# Substitutions in a minibinder against Smoothelin-b-like

The target is Smoothelin-b-like from Osteoglossocephalai, possibly a single domain of the protein.

Target sequence: MEQNVDIQNFSSSWSDGLAFCALVHNFFPTAFDYSALQASERRNNFHTAFRVAEELADCPPLLDVDDLLRMEEPDWKCIYTYIQELYRCLVEKGLVKTKKSS

Starting binder sequence: DNSDMRLRAFYAIREKDGNPYENYFVMIEFSDLDLMSEDIKRLVTASLQYVLTGSEKDFEKVEELLEKVLENNPEIREQYESYFQ

Predicted structure:
């Protein structure tokens, strides 16, 4: 349930790839071992999250891992756009439902 | 078709330790992301954090920030209220 991640923005909080992994792991907890990931392994982290999201949620890999690695901080618009698409795909799979207020 | 922002409210029904629970995620779609204000960024950020933790404290933060966004954004408030009609 509670993950070792602290999302504060749509840029630097996502630079090591662990926030993507935490989000994906939240919906697919058996897809990989989140506790074994290392912040320094940025390529592995991005690749793992985007691969699992594509394989299990049919979320297209909108973000290029090599581009992300070249940047010290990801572009927040790119991050926001990806997260929107991920949640649309999760809704399509029935893993997230659009909510009317309860 | 020229709405600048569209409120989305998402939730997941998940099972943890054999018990179903609900949490939700608030997302706002923009026609131009340059229109996004800081209060909206804080709301969506808090919503993502709540999805990850499921904690009551993080849920309360989402509610607090949502109220501020609704106060400051009449277009969003109008959409939010339409969900209950």

Every structure and binding outcome here is a computed prediction rather than a measurement.

1. In the presence of Leu33Val, predicted binding to the target is diminished. Leu33 sits in a binder loop and rests against the target's Trp76, Lys77 and Tyr80. Valine, one carbon shorter, still reaches Trp76 and Lys77 but loses Tyr80. Giving up that aromatic surface may be part of the cost, and leucine stays.

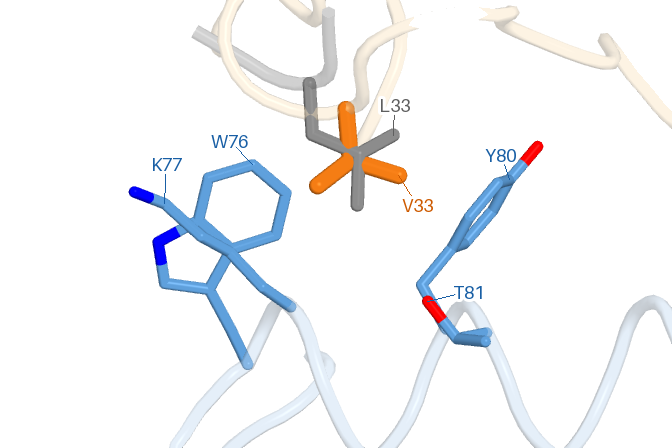
Leu33Val beside target Trp76, Lys77, Tyr80 and Thr81, with the old side chain in gray, the new one in orange and the target's residues in blue. Only one of the repeated predictions is pictured each time, with dashes for its possible hydrogen bonds; the text follows the consensus of the predictions, so the two can differ.

2. With Met27Ile/Gln49Glu installed, the design is expected to be a roughly equivalent binder. On the binder's second strand, Met27 lies against target Tyr80 and Gln84, whereas isoleucine meets Tyr87. On the first helix, Gln49 hydrogen bonds to the backbone of target Val5 and Ile7. Glutamate keeps only the Ile7 bond and puts a negative charge near target Asp6. That looks unfavorable, but the pair's separate effects are unknown, and neither substitution is kept.

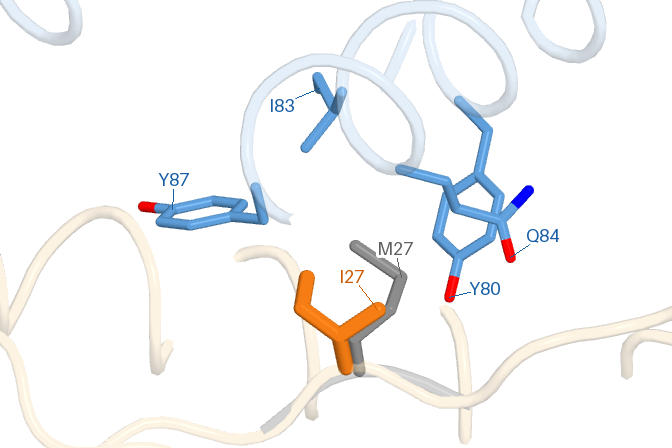
Met27Ile with target Tyr80, Ile83, Gln84 and Tyr87.

3. Val44Ile/Leu52Lys, compared with the running best, is predicted to reduce affinity sharply. Both positions are on the binder's first helix, where Val44 touches target Phe10 and Tyr80, and Leu52 nestles among Val5, Ile7, Ala22, Leu23 and Asn26. The mutant cannot be placed reliably on the target, so there are no new contacts to read. A charge in the mostly nonpolar site around position 52 is a likely culprit, though this pair alone cannot establish that.

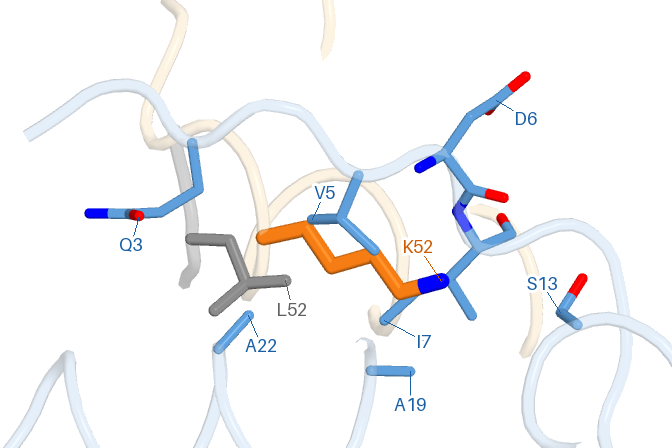
Leu52Lys, overlaid on the earlier design's pose, with target residues including Val5, Asp6, Ile7 and Ala22.

4. In the presence of Tyr11Phe/Leu52Gln, modelled binding appears essentially unaffected. Position 11, on the binder's first strand, keeps its backbone hydrogen bond to target Lys97, while its other contacts shift from Lys97 and Lys99 to Lys99 and Lys100. Gln52 gives up most of leucine's nonpolar contacts, but stays against target Ala22 and hydrogen bonds to the Val5 backbone. A neutral polar side chain may be tolerable here when it finds such a partner. The running best is unchanged.

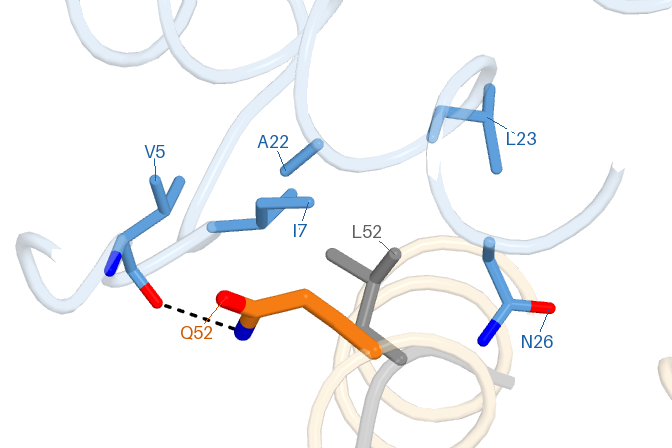
Leu52Gln among target Val5, Ile7, Ala22, Leu23 and Asn26.

5. With Ser82Lys installed, the design should bind about as well as before, according to the prediction. Neither serine nor lysine at this position in the binder's third helix makes a lasting contact with the target, so the added charge has no obvious partner. Elsewhere, binder Phe10 loses touch with target Tyr87 at no apparent cost. Serine stays.

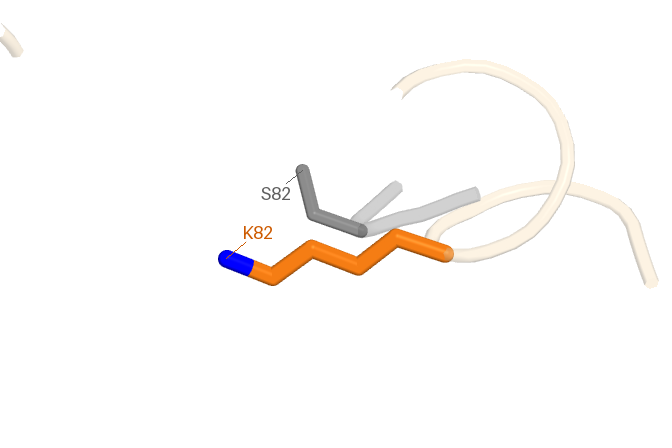
Ser82Lys, with no target residue near enough to be drawn.

6. Glu29Gln/Leu52Phe, compared with the running best, is predicted to weaken affinity greatly. Glu29, on the binder's second strand, forms a salt bridge with target Arg88. Neutral glutamine cannot, and only grazes Gln84. Phe52 keeps leucine's contacts with target Val5, Ile7, Ala22 and Leu23 but loses Asn26. The missing charge pair, the bulkier ring or both could be responsible, and neither substitution is carried forward.

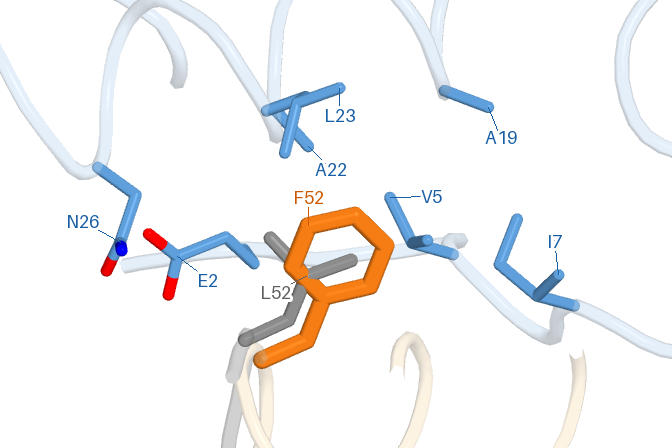
Leu52Phe with target residues including Val5, Ile7, Ala22, Leu23 and Asn26.

7. In the presence of Leu52Lys alone, predicted binding is severely diminished. As in mutant 3, no trustworthy arrangement of the complex emerges, so lysine is enough to cause that result without Val44Ile. Since glutamine was tolerated in mutant 4, polarity as such is probably not the problem. More likely, the site around target Val5, Ile7 and Leu23 cannot accommodate a long side chain with a charge that needs water or a partner.

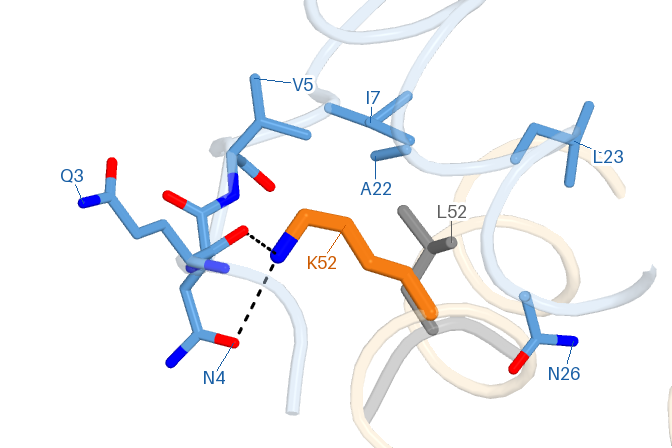
Leu52Lys with target residues including Val5, Ile7, Ala22, Leu23 and Asn26.

8. With Leu48Arg installed, the design is expected to be a far inferior binder. Leu48 lies one helical turn from Leu52 and points into a hydrophobic pocket formed by target Phe10, Trp14, Leu23 and Ile83. With arginine, the model no longer settles on a dependable binding position. Burying a large, charged group among these residues would be costly, which plausibly explains the result. Leucine is retained.

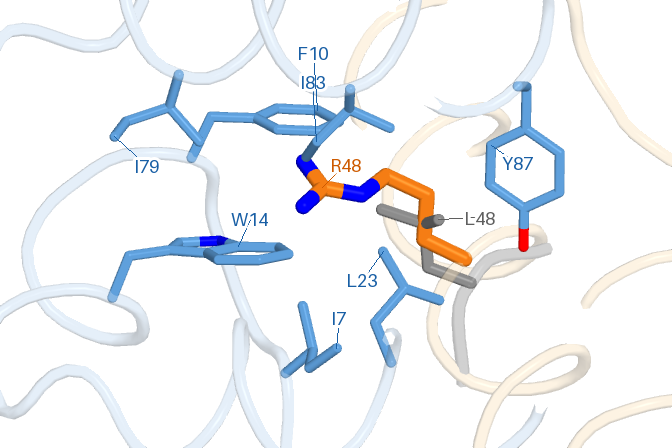
Leu48Arg, overlaid on the earlier design's pose, with target residues including Phe10, Trp14, Leu23 and Ile83.

9. Phe30Ala, compared with the running best, is predicted to enhance affinity for the target. Phe30, on the binder's second strand, only brushes target Tyr80 and Gln84, and alanine keeps just a faint contact with Gln84. The contacts do not explain the gain. Removing a large ring that contributes little might let the neighboring residues settle more comfortably, but that is a guess. This mutant becomes the running best.

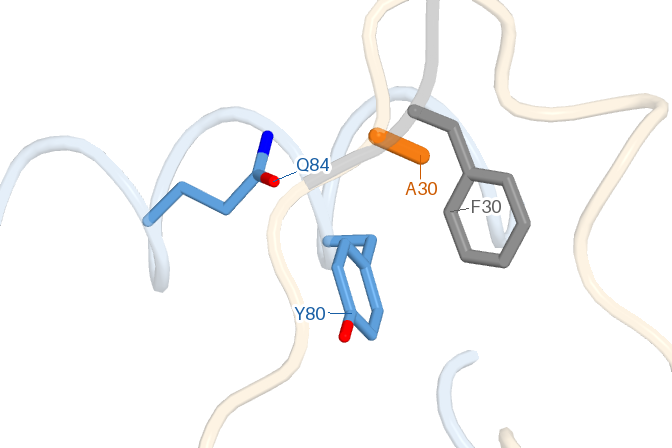
Phe30Ala beside target Tyr80 and Gln84.

10. In the presence of Thr45Leu, computed binding appears about the same. In the running best, Thr45 on the binder's first helix lies along target Ile7, Gln8, Asn9 and Phe10. Leucine keeps the contacts with Gln8, Asn9 and Phe10 but loses Ile7. This stretch of target loop is partly polar and seems to offer no reward for a larger hydrophobic side chain, so threonine stays.

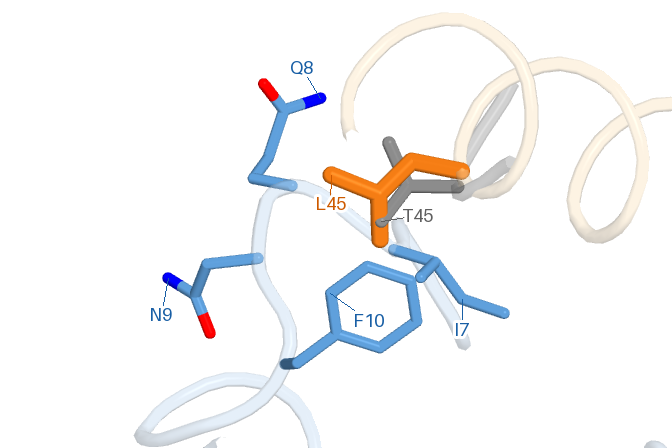
Thr45Leu alongside target Ile7, Gln8, Asn9 and Phe10.

11. With Ala9Val installed, the design is predicted to be a superior binder. Ala9, on the binder's first strand, makes a backbone hydrogen bond with target Lys99. Valine keeps the bond and also leans against that lysine. Its branched side chain is well suited to a β-strand, so it may add both contact and strand stability.

Other contacts shift too. Binder Tyr11, Phe25 and Leu48 pick up target Thr98, Ile83 and Ile7, respectively. Binder Ala12 loses target Phe27, and Ile13 loses both its contact with Lys97 and its backbone bond to Leu95. Val9 joins Ala30 in the running best.

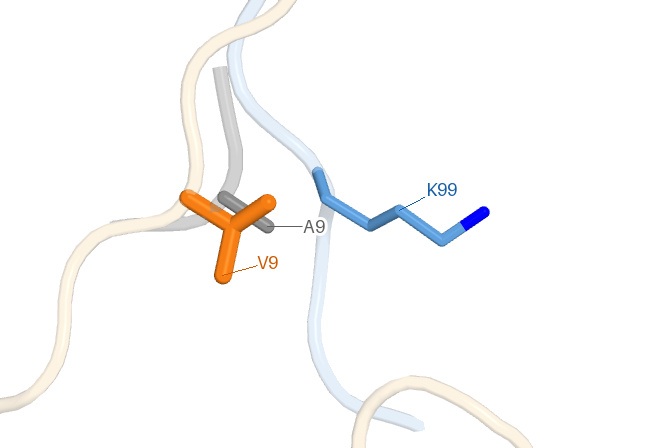
Ala9Val next to target Lys99.

12. Arg6Glu/Phe10Leu, compared with the running best, is predicted to enhance affinity. Both positions are on the binder's first strand. Position 6 has no persistent target contact before or after, although the charge reversal could suit the lysine-rich tail that this strand pairs with. Binder Phe10 lies against target Tyr87, Val91, Val96 and Thr98, and the smaller leucine keeps all but Val91.

Binder Ala12 and Ile13 recover the contacts lost in mutant 11, including the backbone bond to target Leu95. Meanwhile, binder Tyr11 stops resting against target Lys97 and Thr98, and Phe25 leaves Ile83. The strand may simply sit better, but the credit cannot be divided between the substitutions. Both are carried forward.

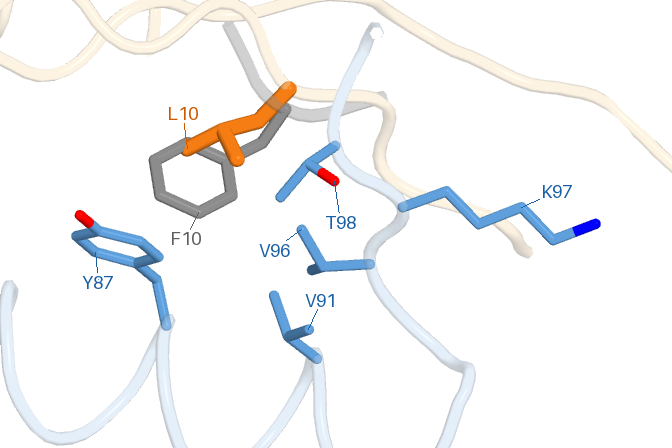
Phe10Leu with target Tyr87, Val91, Val96, Lys97 and Thr98.

13. In the presence of Thr45Leu, now on the updated running best, predicted binding is diminished. As in mutant 10, leucine keeps target Gln8, Asn9 and Phe10 and loses Ile7. This time, binder Leu48 also loses target Phe10, Gln49 loses Asp6, and Arg14 no longer lies against Asn26, while Lys41 gains Phe10. These wider shifts may explain why a previously neutral substitution now carries a cost. Threonine stays.

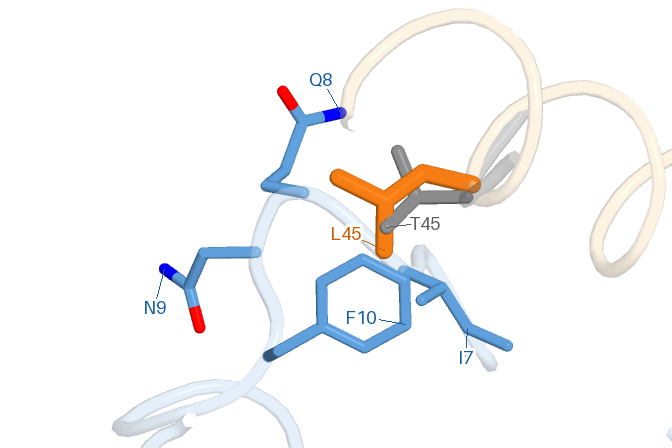
Thr45Leu with the target loop residues Ile7, Gln8, Asn9 and Phe10.

14. With Ala12Met/Leu52Trp installed, the design is expected to be an inferior binder. Position 12, on the binder's first strand, touches target Phe27 as either alanine or methionine. Trp52 keeps target Val5 and Ala22 and reaches Tyr34, but loses Ile7, Leu23 and Asn26, suggesting that the ring is too large for leucine's niche. Binder Leu48 and Tyr11 gain contacts, while Leu10 loses target Tyr87 and Ile13 loses Lys97 and its bond to Leu95. Either substitution could be to blame, and both are dropped.

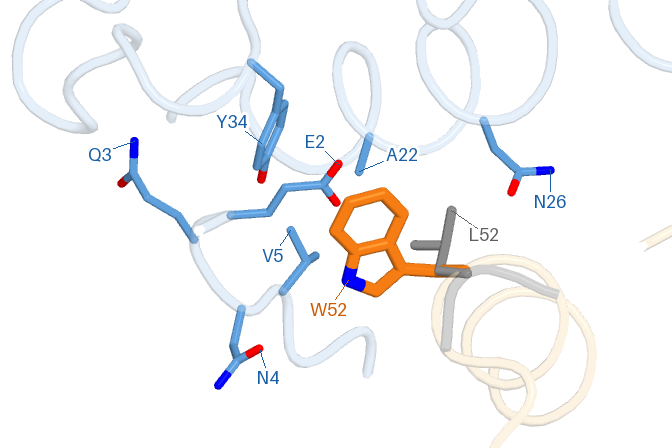
Leu52Trp with target residues including Val5, Ala22, Asn26 and Tyr34.

15. Leu52Ile, compared with the running best, is predicted to preserve affinity. Isoleucine keeps target Val5, Ala22 and Leu23, trades Ile7 for Glu2, and hydrogen bonds to Asn26 through its backbone. Nearby, binder Gln49 shifts its contact from target Asp6 to Val5. An uncharged side chain of about leucine's size seems to be what this site accepts, with some freedom in shape. With no clear gain, leucine remains.

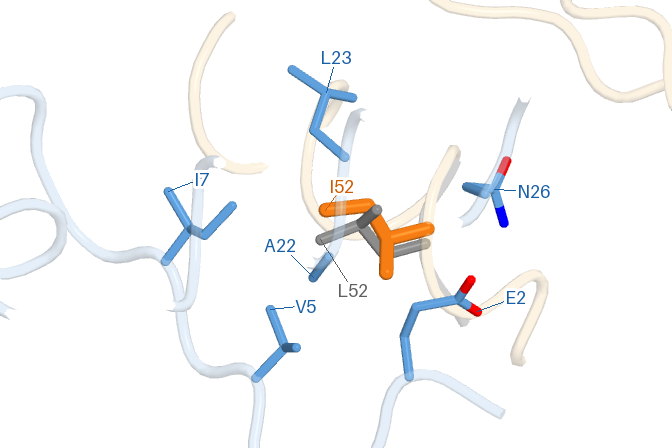
Leu52Ile among target Glu2, Val5, Ile7, Ala22, Leu23 and Asn26.

16. In the presence of Leu33Pro, modelled binding appears diminished. Proline still touches target Trp76, Lys77 and Tyr80, but binder Met27 loses Tyr80 and Gln84, and Val44 also loses Tyr80. New contacts, including a backbone hydrogen bond from binder Ala30 to target Tyr80, do not make up the difference. Proline restricts the backbone and may reshape the loop enough to disturb the fit around that tyrosine. It is not kept.

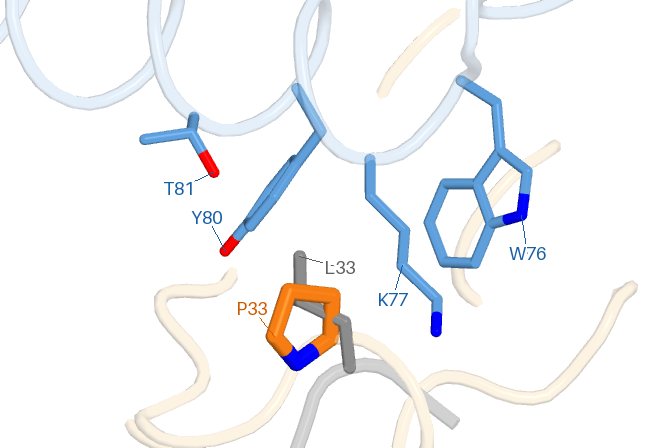
Leu33Pro beside target Trp76, Lys77, Tyr80 and Thr81.

17. With Leu33Ile installed, the design is predicted to bind less well. Isoleucine retains target Trp76, Lys77 and Tyr80, and binder Tyr11 and Gln49 even gain contacts with target Lys97 and Val5, so the contacts do not account for the decline. Valine, proline and isoleucine all constrain the backbone more than leucine does, and this loop may need leucine's particular shape and freedom. The running best stands.

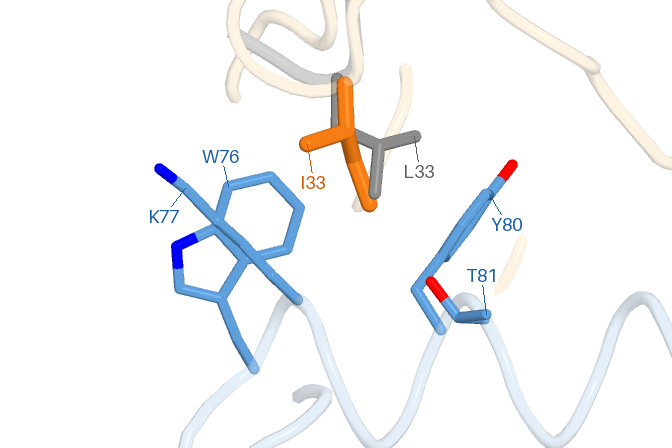
Leu33Ile beside target Trp76, Lys77, Tyr80 and Thr81.

18. Tyr83Glu, compared with the running best, is predicted to leave affinity about unchanged. Tyr83, on the binder's third helix, lies along target Lys99, Lys100 and Ser101. Glutamate only skims Lys99, and binder Val9 loses its hydrogen bond and side-chain contact with that residue. General attraction to the lysines may offset these losses, or the far end of the target's tail may matter little. The substitution is not adopted.

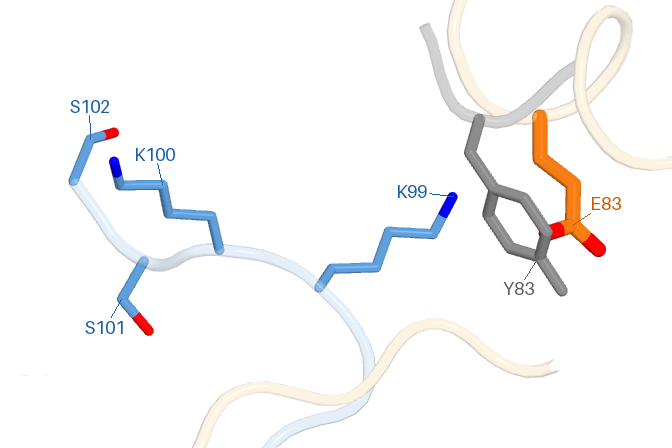
Tyr83Glu with target Lys99, Lys100, Ser101 and Ser102.

The best design overall is mutant 12, which carries Arg6Glu/Ala9Val/Phe10Leu/Phe30Ala. It is predicted to bind far better than the starting design, and its interface is modelled with confidence.

Final binder sequence: DNSDMELRVLYAIREKDGNPYENYFVMIEASDLDLMSEDIKRLVTASLQYVLTGSEKDFEKVEELLEKVLENNPEIREQYESYFQ

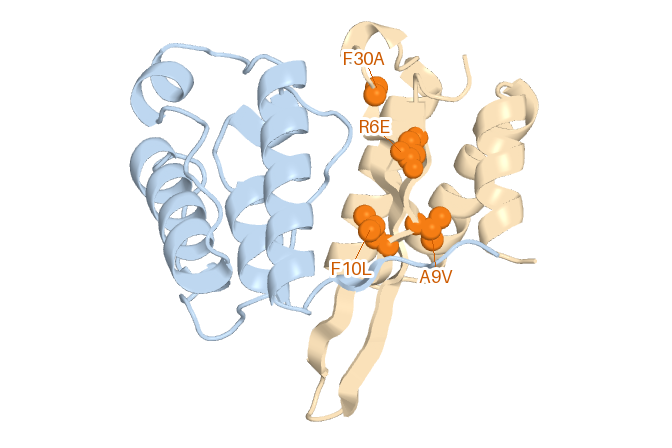
The whole final complex, with the target in pale blue, the binder in pale orange and the side chains that differ from the start as orange spheres.

For this target, the predictions favor a binder helix that presents nonpolar side chains to the surface around target Ile7, Phe10, Leu23 and Ile83. Leucine suits binder position 48, and leucine or isoleucine suits 52. Arginine at 48 and lysine at 52 are the clearest things to avoid. Aromatic rings at 52 also look unpromising, though they were only tried in pairs. Threonine is a safer choice than leucine at 45, and Gln49 supplies hydrogen bonds to the target backbone.

The predictions also favor a first strand that pairs through its backbone with target Leu95, Lys97 and Lys99, with valine at binder position 9 and the combination of Glu6 and Leu10. Along the target helix running from Trp76 to Arg88, they favor leucine at binder position 33 over valine, isoleucine or proline, and alanine over phenylalanine at 30. The final model retains salt bridges from binder Glu29 to target Arg88 and from Asp34 to Lys77, although neither was tested in isolation. Binder positions 82 and 83 appear more forgiving, with little predicted change from the charged side chains tried there.